# Mutating a minibinder against a Bifidobacterium cold shock protein

The binder covered a patch of beta strands on a Bifidobacterium cold shock protein, along with a short helix and neighboring loops. It was a 67-residue minibinder that presented two helices to this surface.

Target sequence: MPSGRIRWFDAKKGYGFIAGDDGKDVFLPQTALPQGVRNPRKGAKVEYSVIEGNRGQVAMGVTMVASAPSLVKATRPKPDDMAAIVEDLIKLLDSAGNGLRRHRYPSSADSRKLATLLRAVADDFDVQD

Starting binder: SMSKKEQMDALSDEFFREFEKLQKKIEEMRRENAGGEDDEELEEKIAKMAQKFMRKFMKKKRKIENQ

Modelled complex:
Amino acid sequence: MPSGRIRWFDAKKGYGFIAGDDGKDVFLPQTALPQGVRNPRKGAKVEYSVIEGNRGQVAMGVTMVASAPSLVKATRPKPDDMAAIVEDLIKLLDSAGNGLRRHRYPSSADSRKLATLLRAVADDFDVQD
Amino acid sequence: SMSKKEQMDALSDEFFREFEKLQKKIEEMRRENAGGEDDEELEEKIAKMAQKFMRKFMKKKRKIENQ
């Protein structure tokens, strides 16, 4: 089954391209994306089937192959621990919101910390059963 | 008679023509919902259209491959 990584995807245009592991670029229509995936990130690992024609390859069915979704999901926090993480996230967002009302973004370090936590929490909620 | 390659080329051409039409229809549907945010009902309808579109082409591809 062909595999590659997202080169880019433009959600407004509704298409992008995959850099195939075999070195071939593959047209990625939004219709080939799995349900719930509207804007796949650049560099995301994918598996797909193709239609190959004179204009090159078109992806038909794309599966997101997260770097280690099963490994990450196997370490998902217990509900009680996740609740504590969510409480900490709420405090960080509230503090960031207060600063933004005063026309200040968090520092680069605090912004990176917030972004990392947001992404981790999103992944923990988005676990496939 | 058409070879499997010639049939795949024709299927690819059909895909791009129909995909362009679908994209224009989706854009139109979202424009007519202007002022609305992500309407869950609208996005579900769009997802079903995209699913039906892709199933059509997957089926045609499979038919060519199984000749």

All structures and binding effects here came from computation, not experiment. Each candidate was compared with the parent, meaning the best design up to that point. Mutations were always in the binder.

## The binder's phenylalanines at 53 and 15

Binding was evaluated for glutamine in place of Phe53, which was predicted to hurt. The ring had rested against the target's Thr31, and the candidate could not be placed reliably. A flexible amide probably made a poor substitute for that nonpolar surface.

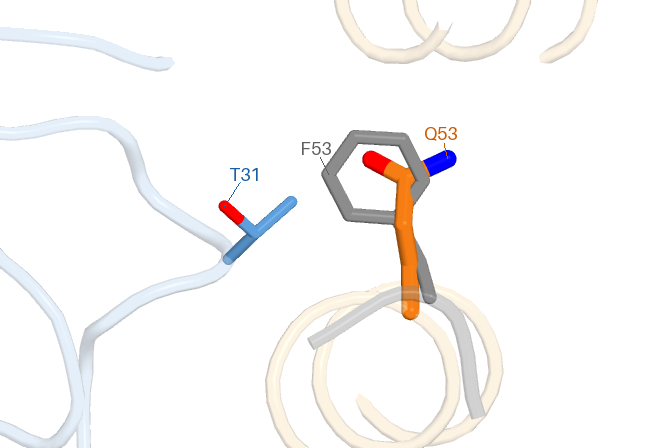
Glutamine in place of Phe53 near Thr31, with the old side chain gray, the new one orange and target residues blue. In every panel, a dashed line is a polar contact in that particular model; the discussion ignores those that don't recur across predictions.

With glutamine in place of Phe15, predicted affinity fell far below the parent's. Phe15 had covered the target's Phe27, Pro29 and Val58, a hydrophobic cluster with little to offer a polar group. No dependable complex emerged.

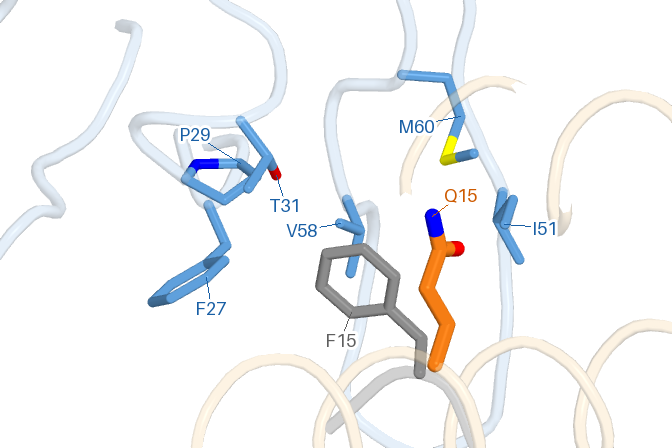
Glutamine in place of Phe15, overlaid on the parent's pose near Phe27, Pro29 and Val58.

In silico, methionine in place of Phe15 lowered affinity. It still reached the target's Val58 but lost Phe27 and Pro29. Being hydrophobic apparently helped, though spanning the cluster seemed to take a broad ring.

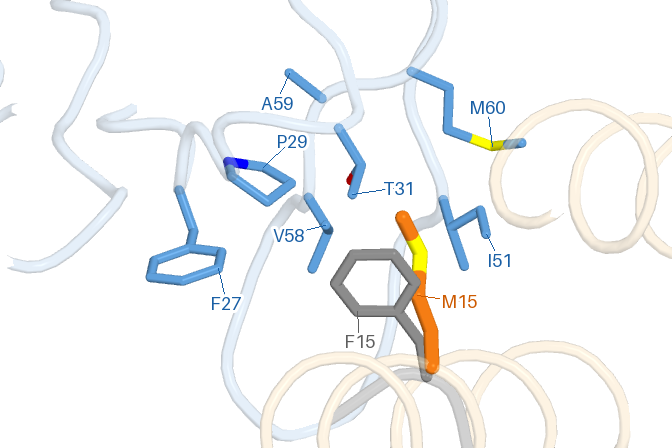
Methionine in place of Phe15, with the target's Phe27, Pro29 and Val58.

The candidate with aspartate in place of Phe15 was predicted to bind far more weakly, and its pose was uncertain. Burying a short, charged side chain against that cluster would likely have been costly. Phe15 stayed.

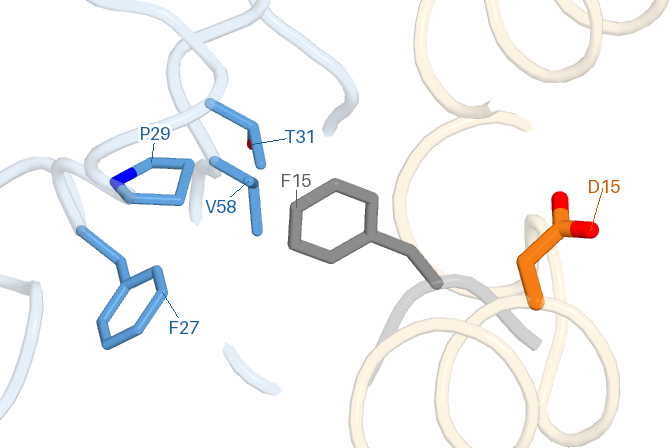
Aspartate in place of Phe15, overlaid on the parent's pose near Phe27, Pro29 and Val58.

## Along the first helix

Asparagine in place of Asp9, together with glutamate in place of Asp13, helped predicted binding. Position 9 still lay against the target's Gly53 and Asn54 and hydrogen-bonded to the Asn54 backbone, while position 13 kept its salt bridge to the target's Arg55. The unchanged contacts did not explain the gain, and neither mutation could be credited alone. This candidate became the parent.

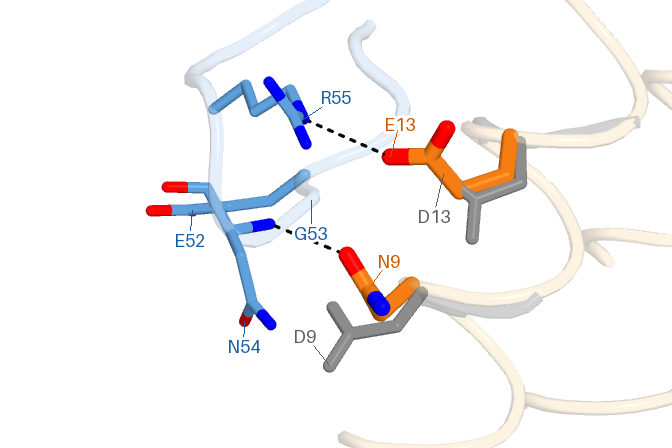
Asparagine in place of Asp9 and glutamate in place of Asp13, beside the target's Gly53, Asn54 and Arg55.

For leucine in place of Phe19 plus threonine in place of Gln23, computed affinity dropped sharply. Phe19 had contacted the target's Tyr15, Phe27, Pro29 and Thr31, and Gln23 had hydrogen-bonded to its Gln30 and Lys13 backbone. The candidate had no trustworthy pose. Both replacements were smaller, and either might have fallen short of its partners.

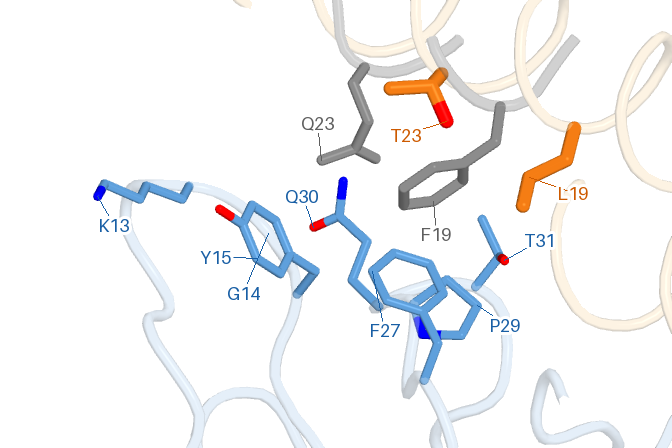
Leucine in place of Phe19 and threonine in place of Gln23, near the target's Lys13, Tyr15, Phe27 and Gln30.

In the model, glutamine in place of Arg30 greatly lowered affinity. Neither side chain held a consistent contact with the target, so the interface offered no explanation. Arg30 may have mattered to the binder's own fold or overall charge.

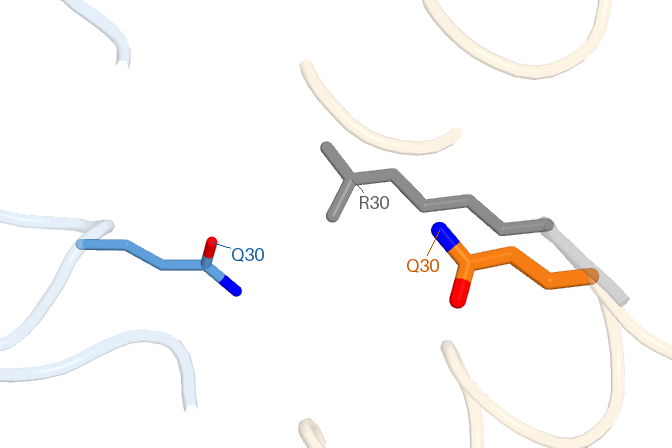
Glutamine in place of the binder's Arg30, with the target's Gln30.

## The edges and the binder's loop

The variant with lysine in place of Glu43 was expected to bind more weakly than the parent. Glu43, on the second helix, had sat against the target's Arg38. Lysine brought a second positive charge close to that arginine, which suggested repulsion.

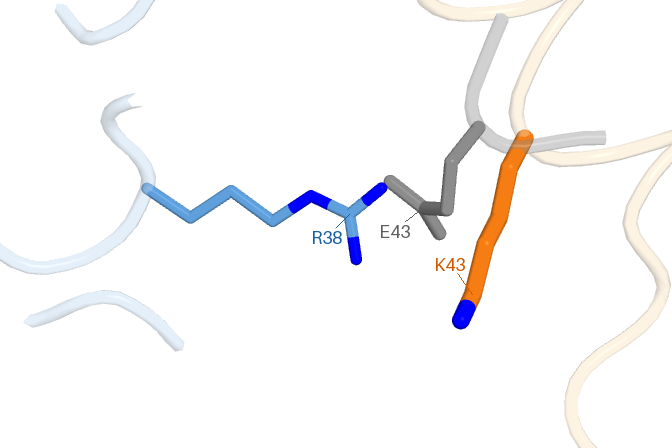
Lysine in place of Glu43, next to the target's Arg38.

Arginine in place of Asn9, paired with isoleucine in place of Met58, badly hurt predicted binding and left the pose unresolved. Asn9 had fitted against the target's Gly53 and Asn54, and Met58 against its Met60. Arginine might have crowded the loop, or branched isoleucine might have fitted poorly, but the effects could not be separated.

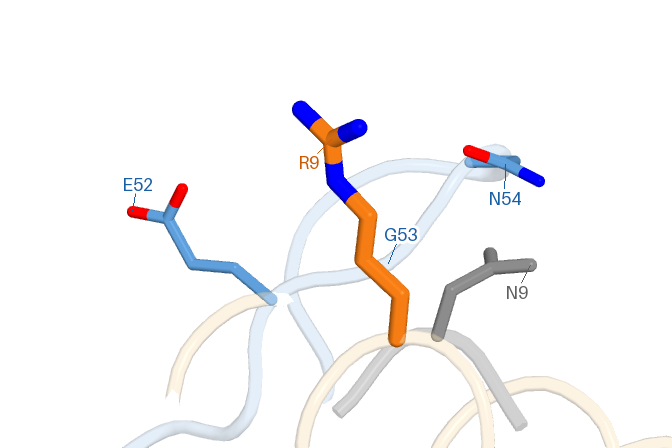
Arginine in place of Asn9, by the target's Glu52, Gly53 and Asn54.

With glutamate in place of Asp38, predicted affinity stayed near the parent's. This loop position made no lasting target contact in either form, and the charge was preserved. The parent was kept.

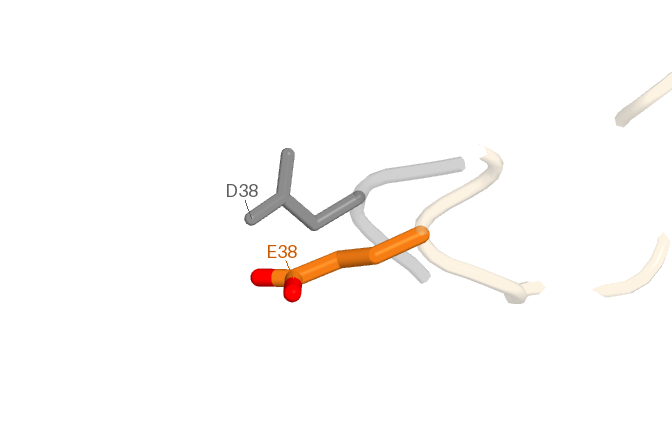
Glutamate in place of Asp38, with the parent laid onto the new pose and no target residue close enough to draw.

## The second helix over Thr31 and Met60

In silico, leucine in place of Ala50 raised affinity. Alanine had touched only the target's Thr31, whereas leucine also reached its Gln30, probably filling space that a methyl group left open. The mutation was carried forward.

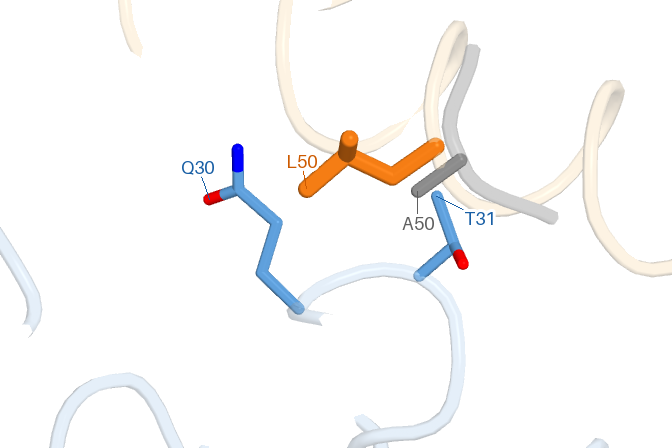
Leucine in place of Ala50, against the target's Gln30 and Thr31.

The candidate with glutamate in place of Met54 was predicted to bind far more tightly. Methionine had lain against the target's Thr31, Ala32 and Met60. Glutamate kept only Thr31 from that set but added a hydrogen bond to the target's Gly61 backbone, and the binder's Met8 now met the target's Ile51 and Glu52. A well-placed hydrogen-bond acceptor seemed to be worth more here than nonpolar packing. This became the new parent.

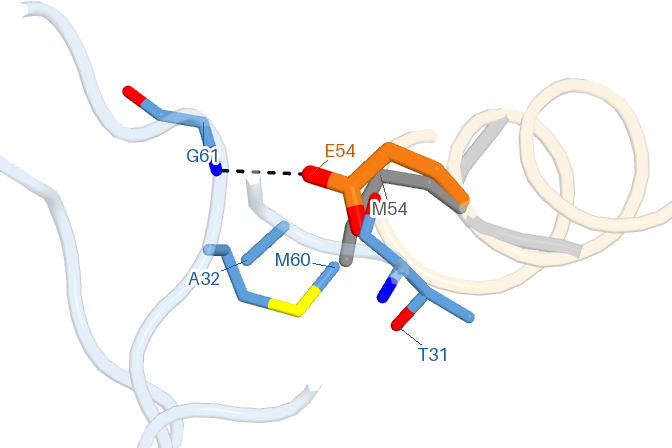
Glutamate in place of Met54, with the parent laid onto the new pose, near Thr31, Ala32, Met60 and Gly61.

Histidine in place of Glu54 hurt modelled binding. It hydrogen-bonded to the backbone of the target's Thr31 and Met60 instead of Gly61. The binder's Phe15 and Lys61 picked up Met60, but three binder-to-target contacts disappeared: Met8 to Glu52, Glu43 to Arg38 and Gln51 to Gln35. Backbone hydrogen bonding as such was apparently not enough, and glutamate's charge or geometry probably mattered.

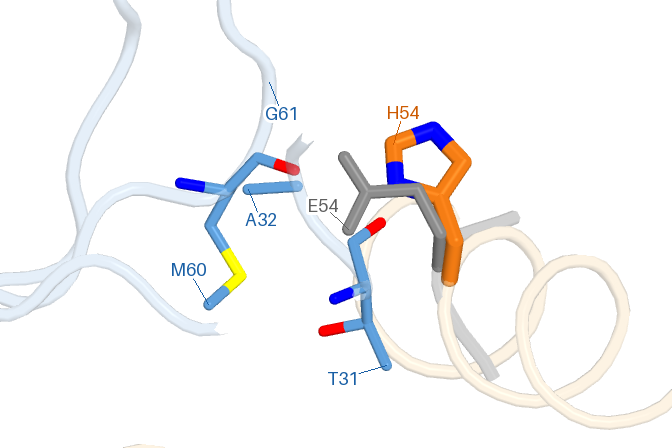
Histidine in place of Glu54, among the target's Thr31, Met60 and Gly61.

Predicted affinity was retained with methionine in place of Leu50. It covered the same target residues, Gln30 and Thr31, although the binder's Gln51 lost its hydrogen bond to the target's Gln35. Either sizeable nonpolar side chain seemed to serve, and the parent kept leucine.

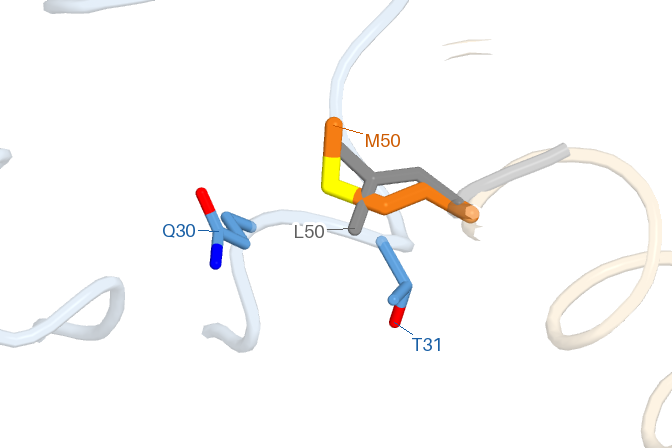
Methionine in place of Leu50, against the target's Gln30 and Thr31.

In the calculations, glutamine in place of Glu37 with leucine in place of Phe57 left affinity about the same. Position 37 lost a marginal contact with the target's Arg104. Leu57 settled against the target's Ile51 and Met60, where phenylalanine had only grazed Met60. The binder's Lys61 traded the target's Val50 for Met60, and Met8 lost the target's Glu52. Gains and losses may have cancelled, and neither mutation was kept.

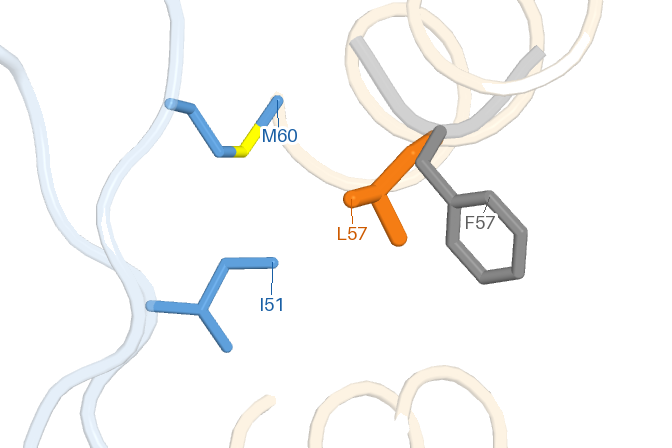
Leucine in place of Phe57, beside the target's Ile51 and Met60.

## Positions across both helices

The candidate with alanine in place of Ser12 and methionine in place of Glu54 was predicted to bind far more weakly. Ser12 had only brushed the target's Ile51, Gly53 and Val58, and alanine lost Val58. Methionine gave up the bond to the target's Gly61. The binder's Phe15 gained the target's Met60, but Met8 lost Ile51 and Glu52, and Phe16 lost Arg55. Given the earlier comparison at 54, losing glutamate was the likely main cause, though Ala12 was never tested alone.

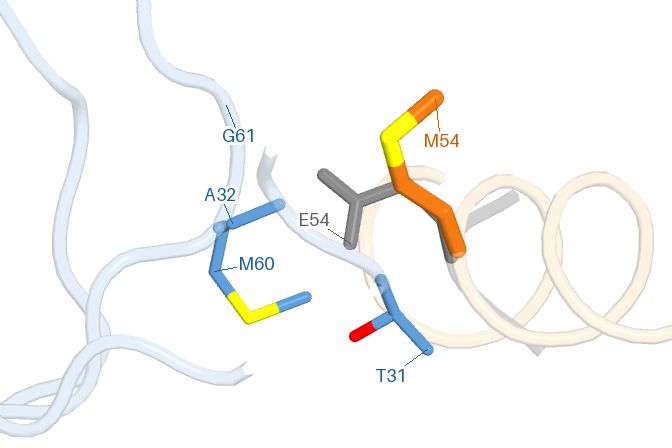
Methionine in place of Glu54, near the target's Thr31, Met60 and Gly61.

Leucine in place of Phe16, combined with tyrosine in place of Glu40, severely hurt computed binding, and no convincing pose was found. Phe16 had nestled against the target's Phe27, Arg55 and Val58, and Glu40 against its Tyr105. Removing a central ring was a plausible cause, but the bulky tyrosine could also have contributed.

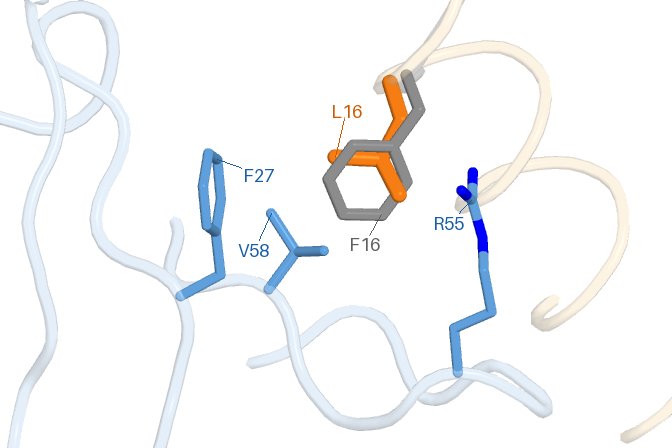
Leucine in place of Phe16, overlaid on the parent's pose near Phe27, Arg55 and Val58.

With glutamine in place of Glu43, predicted affinity matched the parent's, which was kept. The amide hydrogen-bonded to the target's Arg38. Set beside the lysine result, this suggested that a negative charge was optional here and a positive one unwelcome.

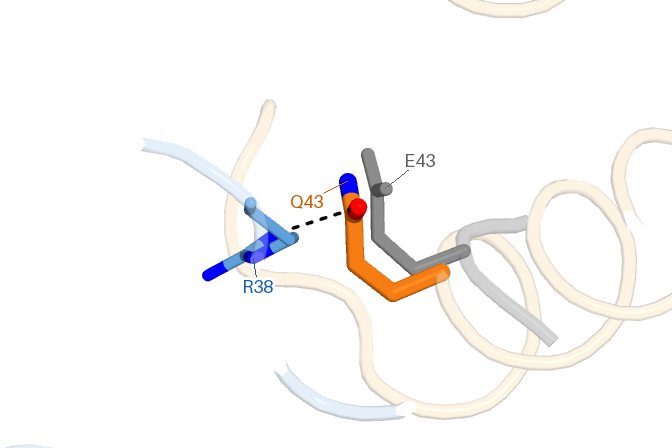
Glutamine in place of Glu43, next to the target's Arg38.

## What this surface asked of a binder

The best design carried Asn9, Glu13, Leu50 and Glu54. It had a confidently modelled interface and was predicted to bind far better than the starting binder.

Final binder: SMSKKEQMNALSEEFFREFEKLQKKIEEMRRENAGGEDDEELEEKIAKMLQKFERKFMKKKRKIENQ

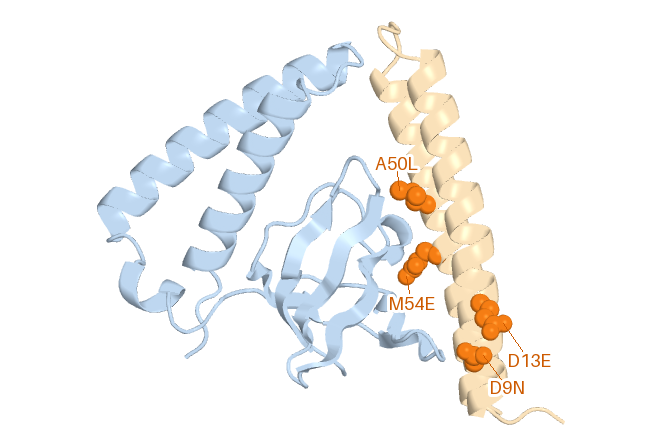
The final complex, with the target pale blue, the binder pale orange and side chains that differ from the start as orange spheres.

The predictions favored an aromatic core of binder Phe15, Phe16 and Phe19 over the target's Phe27, Pro29 and Val58, with Phe53 on its Thr31. The evidence was firmest for Phe15, since Phe16 and Phe19 were changed only alongside other residues.

Around that core, they favored leucine or methionine at binder position 50 against the target's Gln30 and Thr31, glutamate at 54 for its Gly61 backbone, and glutamate or glutamine at 43 facing its Arg38. Asn9 and Glu13 were favored as a pair, and Gln23 supplied hydrogen bonds at the rim.

The changes to avoid, by these predictions, were polar or smaller side chains in the aromatic core, a positive charge at 43, methionine or histidine at 54, and glutamine in place of the binder's Arg30, which mattered despite having no steady partner on the target.